Mutating a minibinder against a Myxococcia cupredoxin domain

The target is a cupredoxin domain-containing protein from Myxococcia.

Target sequence: MKSLRSIIVALALASATLPAAGCSKDSAAPVAAAQGSVNMIVDETGFVPATIKAKVGEPLTLNITRKTDKTCATEIVIKSAGINQPLPMNQPVKVTVTPKDRGEMRFACAMDMIAGKIVVE

Starting binder sequence: SVEYYFRLLRRELKTAVTRAERRAAYRRVAERGRANGDREVLRELIEKLRRKAPQVADEFERVFREILGPQ

Co-folded model of the target and the binder:
Amino acid sequence: MKSLRSIIVALALASATLPAAGCSKDSAAPVAAAQGSVNMIVDETGFVPATIKAKVGEPLTLNITRKTDKTCATEIVIKSAGINQPLPMNQPVKVTVTPKDRGEMRFACAMDMIAGKIVVE
Amino acid sequence: SVEYYFRLLRRELKTAVTRAERRAAYRRVAERGRANGDREVLRELIEKLRRKAPQVADEFERVFREILGPQ
């Protein structure tokens, strides 16, 4: 018989995948795509999330909504993909890229100052 | 010149993606300006940024005040 009572007493502390999960708007921790897409916003902290995980050869869709006028990111630029996409206030915009090489793809505002990255594996 | 510090700021921000990383970049630019005696040049840069990159201007101004004082 599996002694779930004994495991729960000993493993209740070990099954805590939640205690280490701190949410931070400024975290550099990569966000992986769910079903090939990542929801993003632009707020006064910049692009959120700022770091995205992707796989080479797999299409990635960024679903981006700008929430503030106090930003240079009124458009998103991905130079490596030849993308320059306006981001109207409070309107979701889809941007799709298919990374061709492993490494990092930078995305930024038109002034190349507020930025994020796609880490391609 | 203002153009020198604008290009330096963009260079220092090139790898920054978080607010903390941007803050570190602003500190390096502000300390360069302090070392060169270019307080007024940095103030001019901040004012020029306000129209096109207000977020950057606000963030950099806070660091500028910490490094070079409120004047």
């Amino acid at each position: 018989m599996k002694s779930l009572r004994s495991i729960i007493v000993a493993l209740a502390l070990a099954s805590a995948t939640l205690p280490a999960a701190g949410c931070s708007k400024d975290s550099a921790a990569p966000v992986a795509a769910a079903q090939g897409s990542v929801n993003m916003i632009v707020d006064e902290t910049g692009f959120v999330p700022a770091t995205i995980k992707a796989k080479v050869g797999e299409p990635l869709t960024l679903n981006i909504t700008r929430k503030t006028d106090k930003t240079c990111a009124t458009e998103i630029v991905i130079k490596s993909a030849g993308i320059n996409q306006p981001l109207p206030m409070n309107q979701p915009v889809k941007v799709t890229v298919t990374p061709k090489d492993r490494g990092e793809m930078r995305f930024a505002c038109a002034m190349d100052m507020i930025a994020g990255k796609i880490v391609v594996e | 010149s203002v153009e020198y510090y604008f290009r330096l700021l963009r260079r220092e921000l090139k790898t920054a993606v978080t607010r903390a990383e941007r803050r570190a970049a602003y500190r390096r630019v502000a300390e360069r300006g302090r070392a060169n005696g270019d307080r007024e040049v940095l103030r001019e840069l901040i004012e020029k940024l306000r129209r096109k990159a207000p977020q950057v201007a606000d963030e950099f101004e806070r660091v500028f005040r910490e490094i070079l004082g409120p004047q």

All structures and outcomes here come from prediction, and none has been measured.

The first design, Leu13Val+Thr18His, is strongly disfavored by the calculation relative to the starting binder. In helix 1, the shorter Val13 still rests against target Met113. In the following loop, Thr18 lies against target Asp26 and Ala28, whereas the bulkier His18 touches only Ala28. Either mutation could be responsible, and the starting binder remains the current lead.

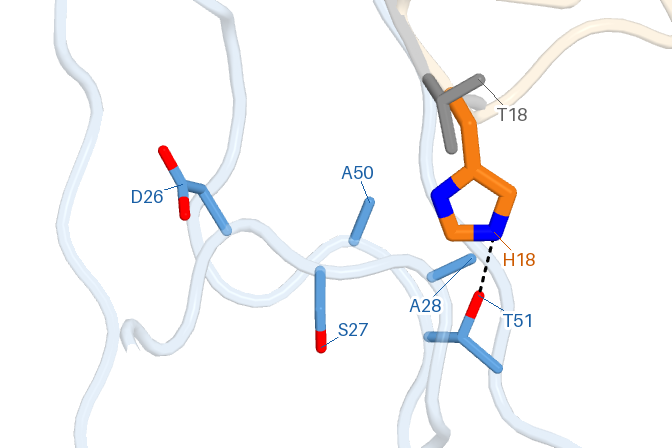
Thr18His near target Asp26 and Ala28, with the old side chain in gray, the new one in orange and target residues in blue. These views use one predicted model apiece and draw its polar contacts as dashes; only those that persist from model to model count as bonds in the text.

Leu13Val+Glu59Asp leaves the predicted stability about the same, and the lead stands. Val13 again meets target Met113, Asp59 in helix 4 gives up a faint contact with target Glu44, and binder Val17 loses touch with target Ala115. Since valine is tolerated here, His18 is the likelier cause of the previous setback.

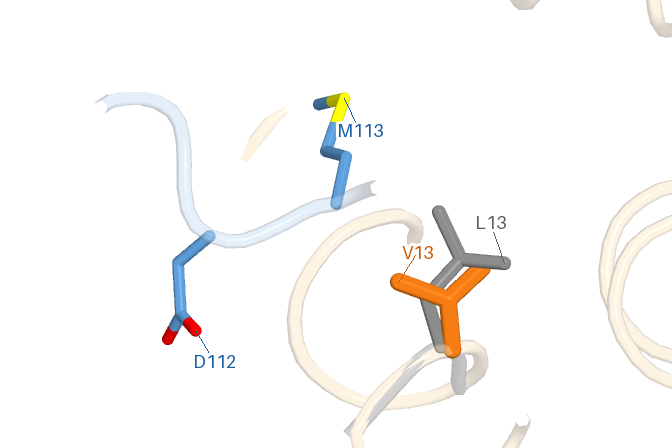
Leu13Val beside target Asp112 and Met113.

Val17His+Gln55Asp is predicted to stabilize the complex and becomes the current lead. Val17 packs against target Ala50 and the strand from Ala115 to Lys117; His17 keeps the strand contacts and adds a hydrogen bond to target Arg106. In helix 4, Asp55 retains the glutamine's bond to target Thr71 and contact with Ile114, but trades a backbone bond at Glu44 for one at Cys72 and lies against Lys70. A short carboxylate plausibly suits this loop, with its hydrogen-bond donors and nearby positive charge, though either mutation may supply the gain.

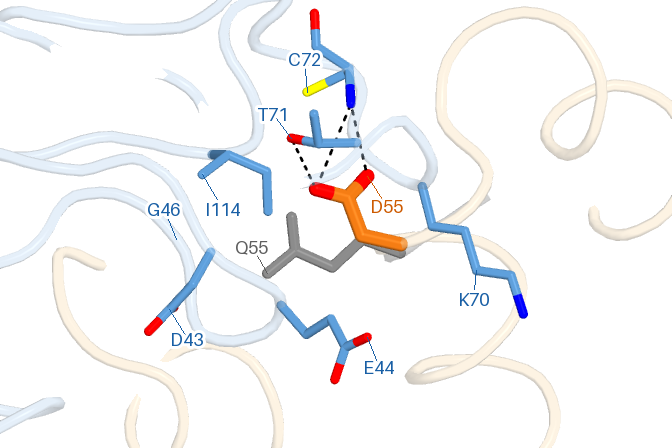
Gln55Asp among target Glu44, Lys70, Thr71, Cys72 and Ile114.

The calculation heavily disfavors Ala53Arg+Pro54Val, which yields no reliable binding arrangement. In the lead, Ala53 sits against target Met111 in the loop before helix 4, and Pro54 opens that helix against target Lys70 and Thr71. Arginine may crowd the site, or losing proline may loosen the turn.

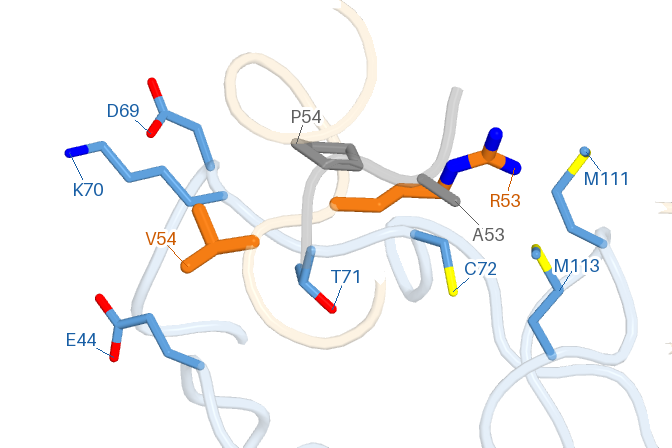
Ala53Arg+Pro54Val near target Lys70, Thr71, Cys72 and Met111.

Asp55Gln+Glu59Ile is predicted to destabilize the complex severely, leaving the binder's placement uncertain. It removes the aspartate that bonds to target Thr71 and Cys72, along with a glutamate that only grazes target Glu44 and Ile114. Losing Asp55 seems the likelier cause, but glutamine is compatible with the starting complex, so Ile59 may contribute.

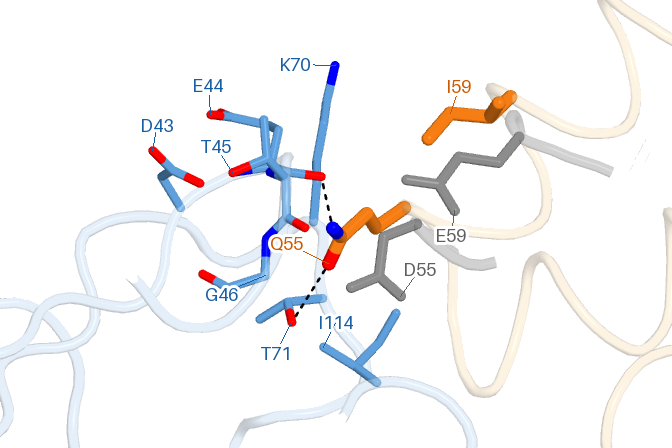
Asp55Gln+Glu59Ile near target Glu44, Lys70, Thr71 and Ile114.

Lys14Ser+Leu68Phe is favored by the calculation, and both mutations pass into the current lead. Position 14, at the end of helix 1, bonds to target Arg106 through its backbone before and after. Position 68 in helix 4 makes no lasting target contact with either side chain. Removing a positive charge near an arginine could help, but the contacts do not explain the gain.

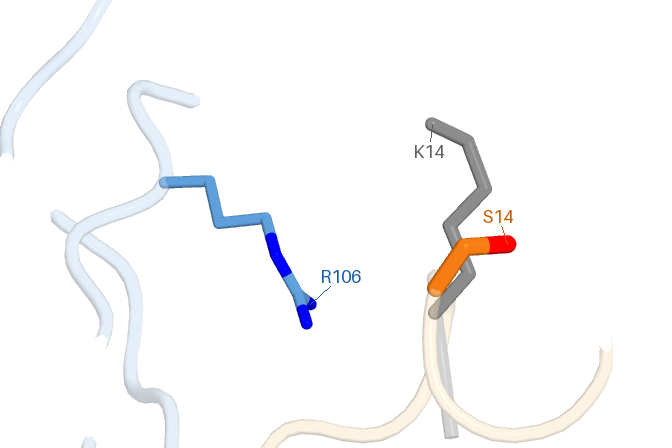
Lys14Ser beside target Arg106.

With Ser14Ala+Pro54Phe, the predicted complex is greatly destabilized and has no dependable geometry. Alanine could in principle keep the backbone bond to target Arg106. Phenylalanine, however, replaces the compact, rigid ring against target Lys70 and Thr71 with a much larger group, making it the more plausible culprit.

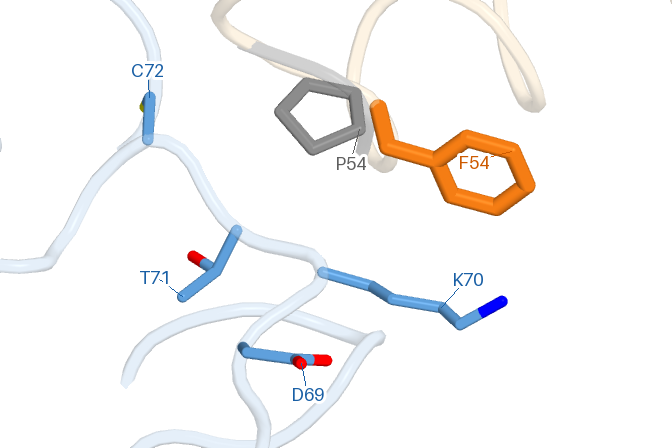
Pro54Phe beside target Asp69, Lys70, Thr71 and Cys72.

Lys52Arg+Asp55Ala is also strongly disfavored, and the model cannot place the binder with confidence. Lys52 in helix 3 only brushes target Thr71, Cys72 and Met111, and arginine preserves its charge. Alanine at 55 has no side-chain oxygens to bond with target Thr71 and Cys72, which looks the more serious change.

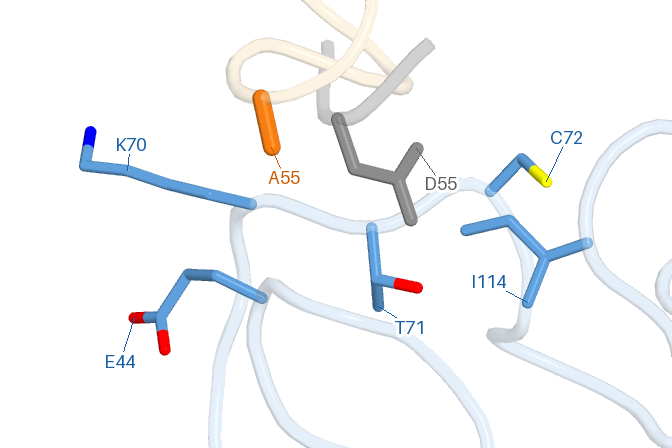
Asp55Ala near target Lys70, Thr71, Cys72 and Ile114.

Arg10Ala+Ser14Phe is predicted to destabilize the complex sharply, and no convincing arrangement emerges. Arg10 in helix 1 lies near the like-charged target Lys79, but it also bonds to the backbone of target Met111 and covers Met113. Alanine removes the side chain serving those roles, while phenylalanine adds bulk near target Arg106. Either could outweigh any relief from repulsion.

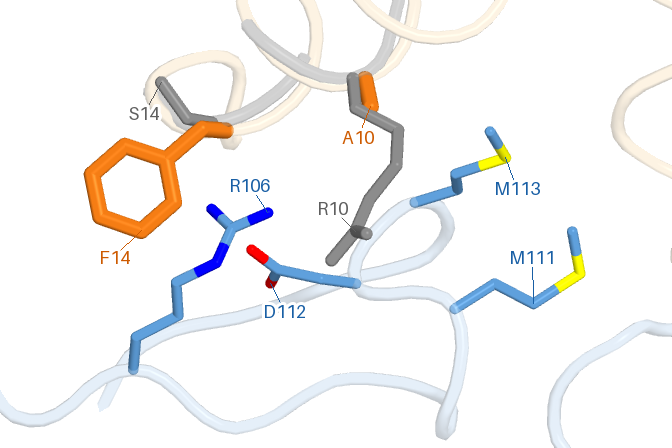
Arg10Ala+Ser14Phe laid onto the lead's pose, near target Arg106, Met111 and Met113.

The calculation strongly disfavors Leu9Phe+Ser14Asn, again without settling on a binding mode. Leu9 in helix 1 is among the hydrophobic side chains around target Met113, where an aromatic ring may fit poorly. Asparagine might instead disturb the helix end that bonds to target Arg106; the effects cannot be separated.

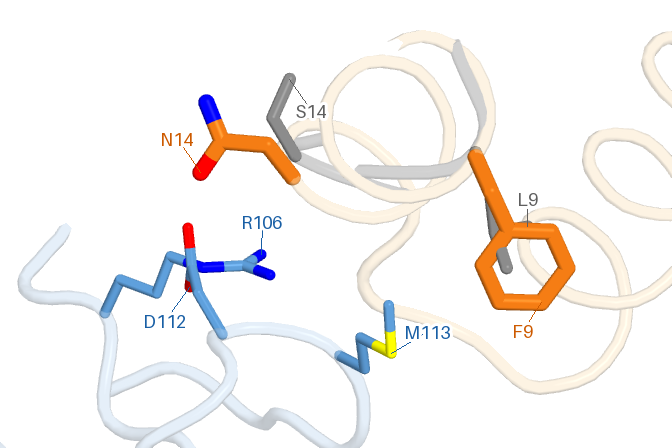
Leu9Phe+Ser14Asn laid onto the lead's pose, near target Arg106, Asp112 and Met113.

Thr18Asn+Lys52Arg is predicted to stabilize the complex and takes over as the current lead. Thr18 by now has no persistent target contact, whereas Asn18 lightly touches target Ala50 and Ala115. Arg52 replaces the lysine's glancing contacts with firmer packing on target Met111, and binder Arg10 is no longer close to target Lys79. Better packing and less repulsion may both help, though neither mutation earns sole credit. The result also points to Asp55Ala as the harmful half of the earlier pairing with Arg52.

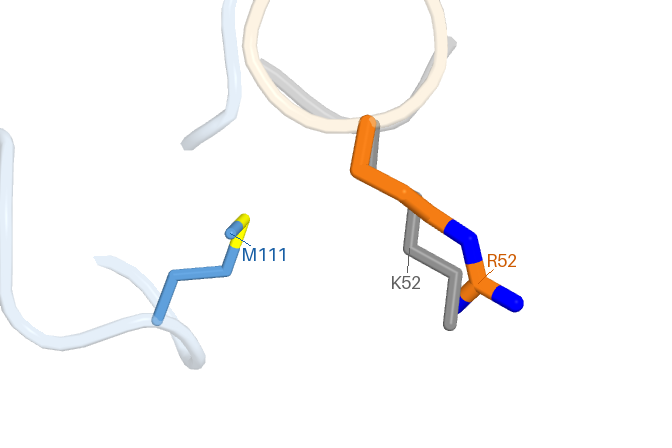
Lys52Arg beside target Met111.

Leu49Lys+Asp55Ser is heavily disfavored by the calculation and leaves the interface undefined. Leu49 in helix 3 packs against target Met113, so lysine brings a charge into a hydrophobic contact. Serine can form hydrogen bonds, but it lacks the aspartate's charge and probably cannot engage target Thr71 and Cys72 together.

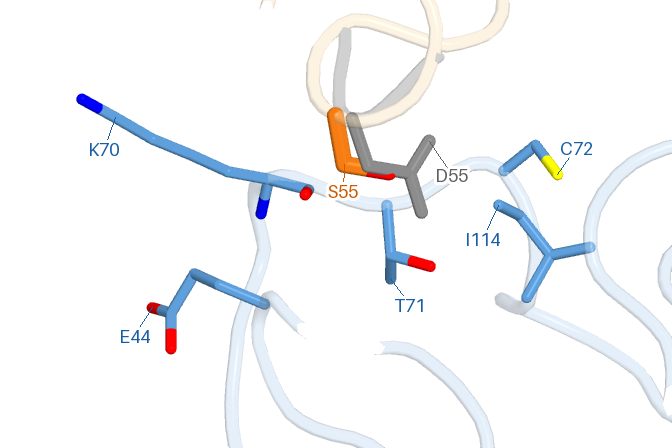
Asp55Ser laid onto the lead's pose, near target Lys70, Thr71 and Cys72.

For Ser14Ala+Pro54His, the prediction is a large destabilization. Ala14 keeps the backbone bond to target Arg106. His54 touches target Lys70 but loses the proline's contact with Thr71, and binder Arg10 no longer bonds to the backbone of target Met111. The local losses point toward position 54, although alanine is not tested alone.

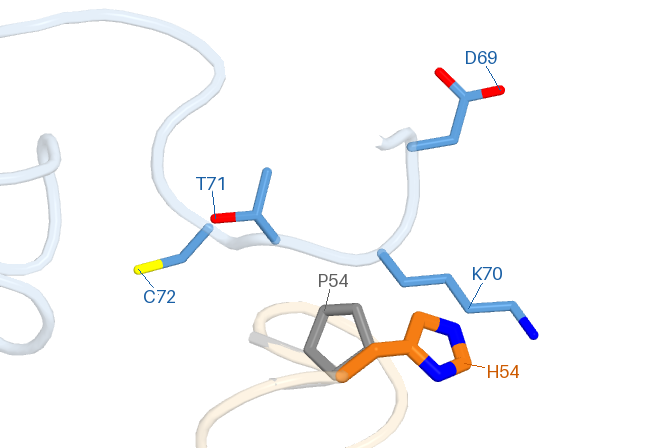
Pro54His beside target Lys70 and Thr71.

Arg19Val+Pro54Thr is likewise strongly disfavored. Arg19 in helix 2 packs against target Thr45, which the shorter valine scarcely reaches. Thr54 keeps no stable hold on the target, giving up both Lys70 and Thr71. Since small and large replacements alike accompany poorer predictions, proline's backbone constraint may matter more than its size.

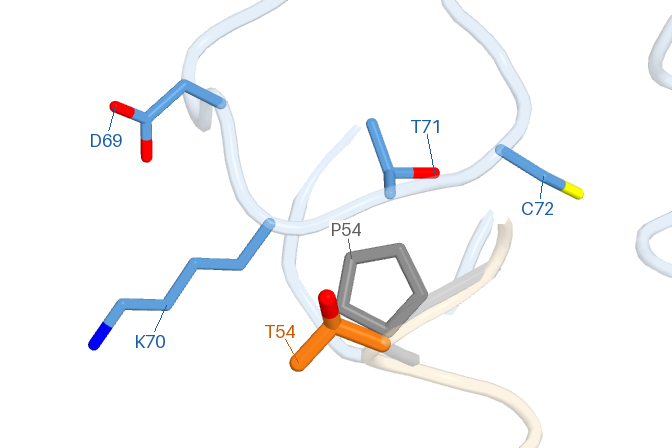
Pro54Thr near target Lys70 and Thr71.

His17Phe+Leu49Met is predicted to destabilize the complex, though less severely. Met49 preserves the contact with target Met113. Phe17 lies along target Ala115 to Lys117 but cannot make the histidine's hydrogen bond to target Arg106, and the backbone bonds from binder Leu13 and Ala16 to that arginine also vanish. Binder Arg10 gains a salt bridge to target Asp112, and binder Arg19 a bond to the backbone of target Glu44, but these apparently do not compensate.

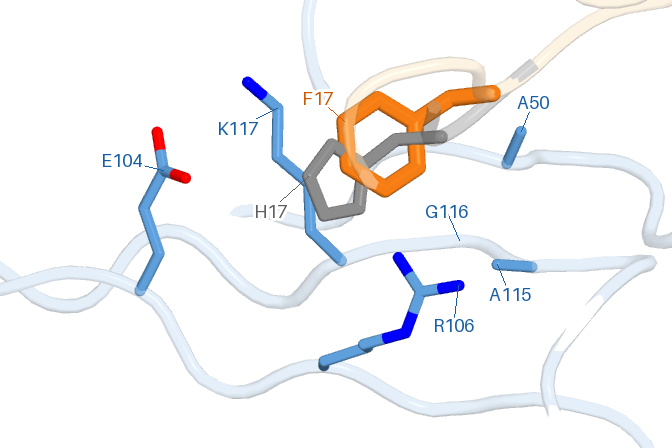
His17Phe near target Arg106, Ala115, Gly116 and Lys117.

The calculation strongly disfavors Ser14Gln+Ala53Tyr and finds no trustworthy fit. Ala53 only skims target Cys72 and Met111, but a light contact need not mean spare room, and tyrosine may overfill the space as arginine may have done. Glutamine could also perturb the backbone bond from position 14 to target Arg106.

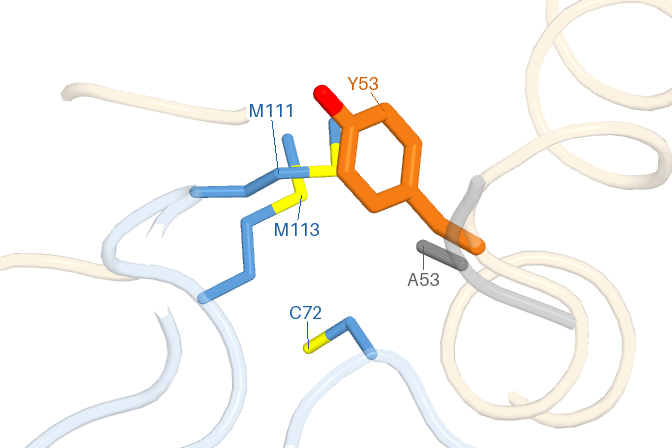
Ala53Tyr laid onto the lead's pose, near target Cys72, Met111 and Met113.

His17Gln+Arg22Leu is predicted to destabilize the complex greatly, with the binder's position unresolved. Glutamine is polar but may not reproduce the way the histidine ring bonds to target Arg106 while lying on Gly116 and Lys117. Arg22 in helix 2 packs on target Ile114 and bonds to the backbone of target Thr45, a bond that leucine's side chain cannot form.

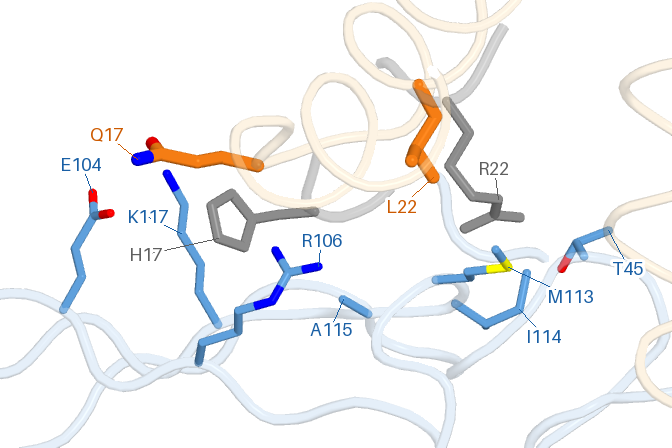
His17Gln+Arg22Leu laid onto the lead's pose, near target Thr45, Arg106, Ile114 and Lys117.

The best design overall carries Lys14Ser+Val17His+Thr18Asn+Lys52Arg+Gln55Asp+Leu68Phe. The calculation favors it by a wide margin over the starting binder and models its interface with confidence.

Final binder sequence: SVEYYFRLLRRELSTAHNRAERRAAYRRVAERGRANGDREVLRELIEKLRRRAPDVADEFERVFREIFGPQ

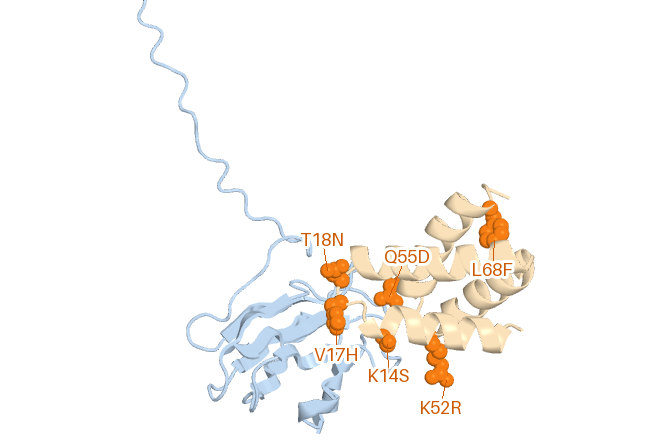
The final complex, with the target in pale blue, the binder in pale orange and side chains that differ from the start as orange spheres.

The predictions favor a hydrophobic center built around target Met111, Met113 and Ile114. Binder Phe6, Leu13, Leu49 and Val56 provide nonpolar packing there, joined by the long side chains of Arg10, Arg22 and Arg52. Arg10 and Arg22 also bond to the target backbone, at Met111 and Thr45 respectively, and binder Arg19 rests on target Thr45.

Two polar sites flank this center. At target Arg106, the predictions favor a hydrogen-bonding ring at binder position 17, supplied by histidine, with backbone bonds from positions 13, 14 and 16 and serine retained at 14. At the target loop from Lys70 to Cys72, they favor a small residue at binder position 53, proline at 54 and the short, charged aspartate at 55.

The changes to avoid, on these predictions, are bulk at binder position 53, charge at 49, replacement of Pro54 or Asp55, and loss of the hydrogen bonding provided by Arg10, His17 or Arg22. Because every design changes a pair of residues, these preferences are inferences, best supported where they recur, as at positions 54 and 55.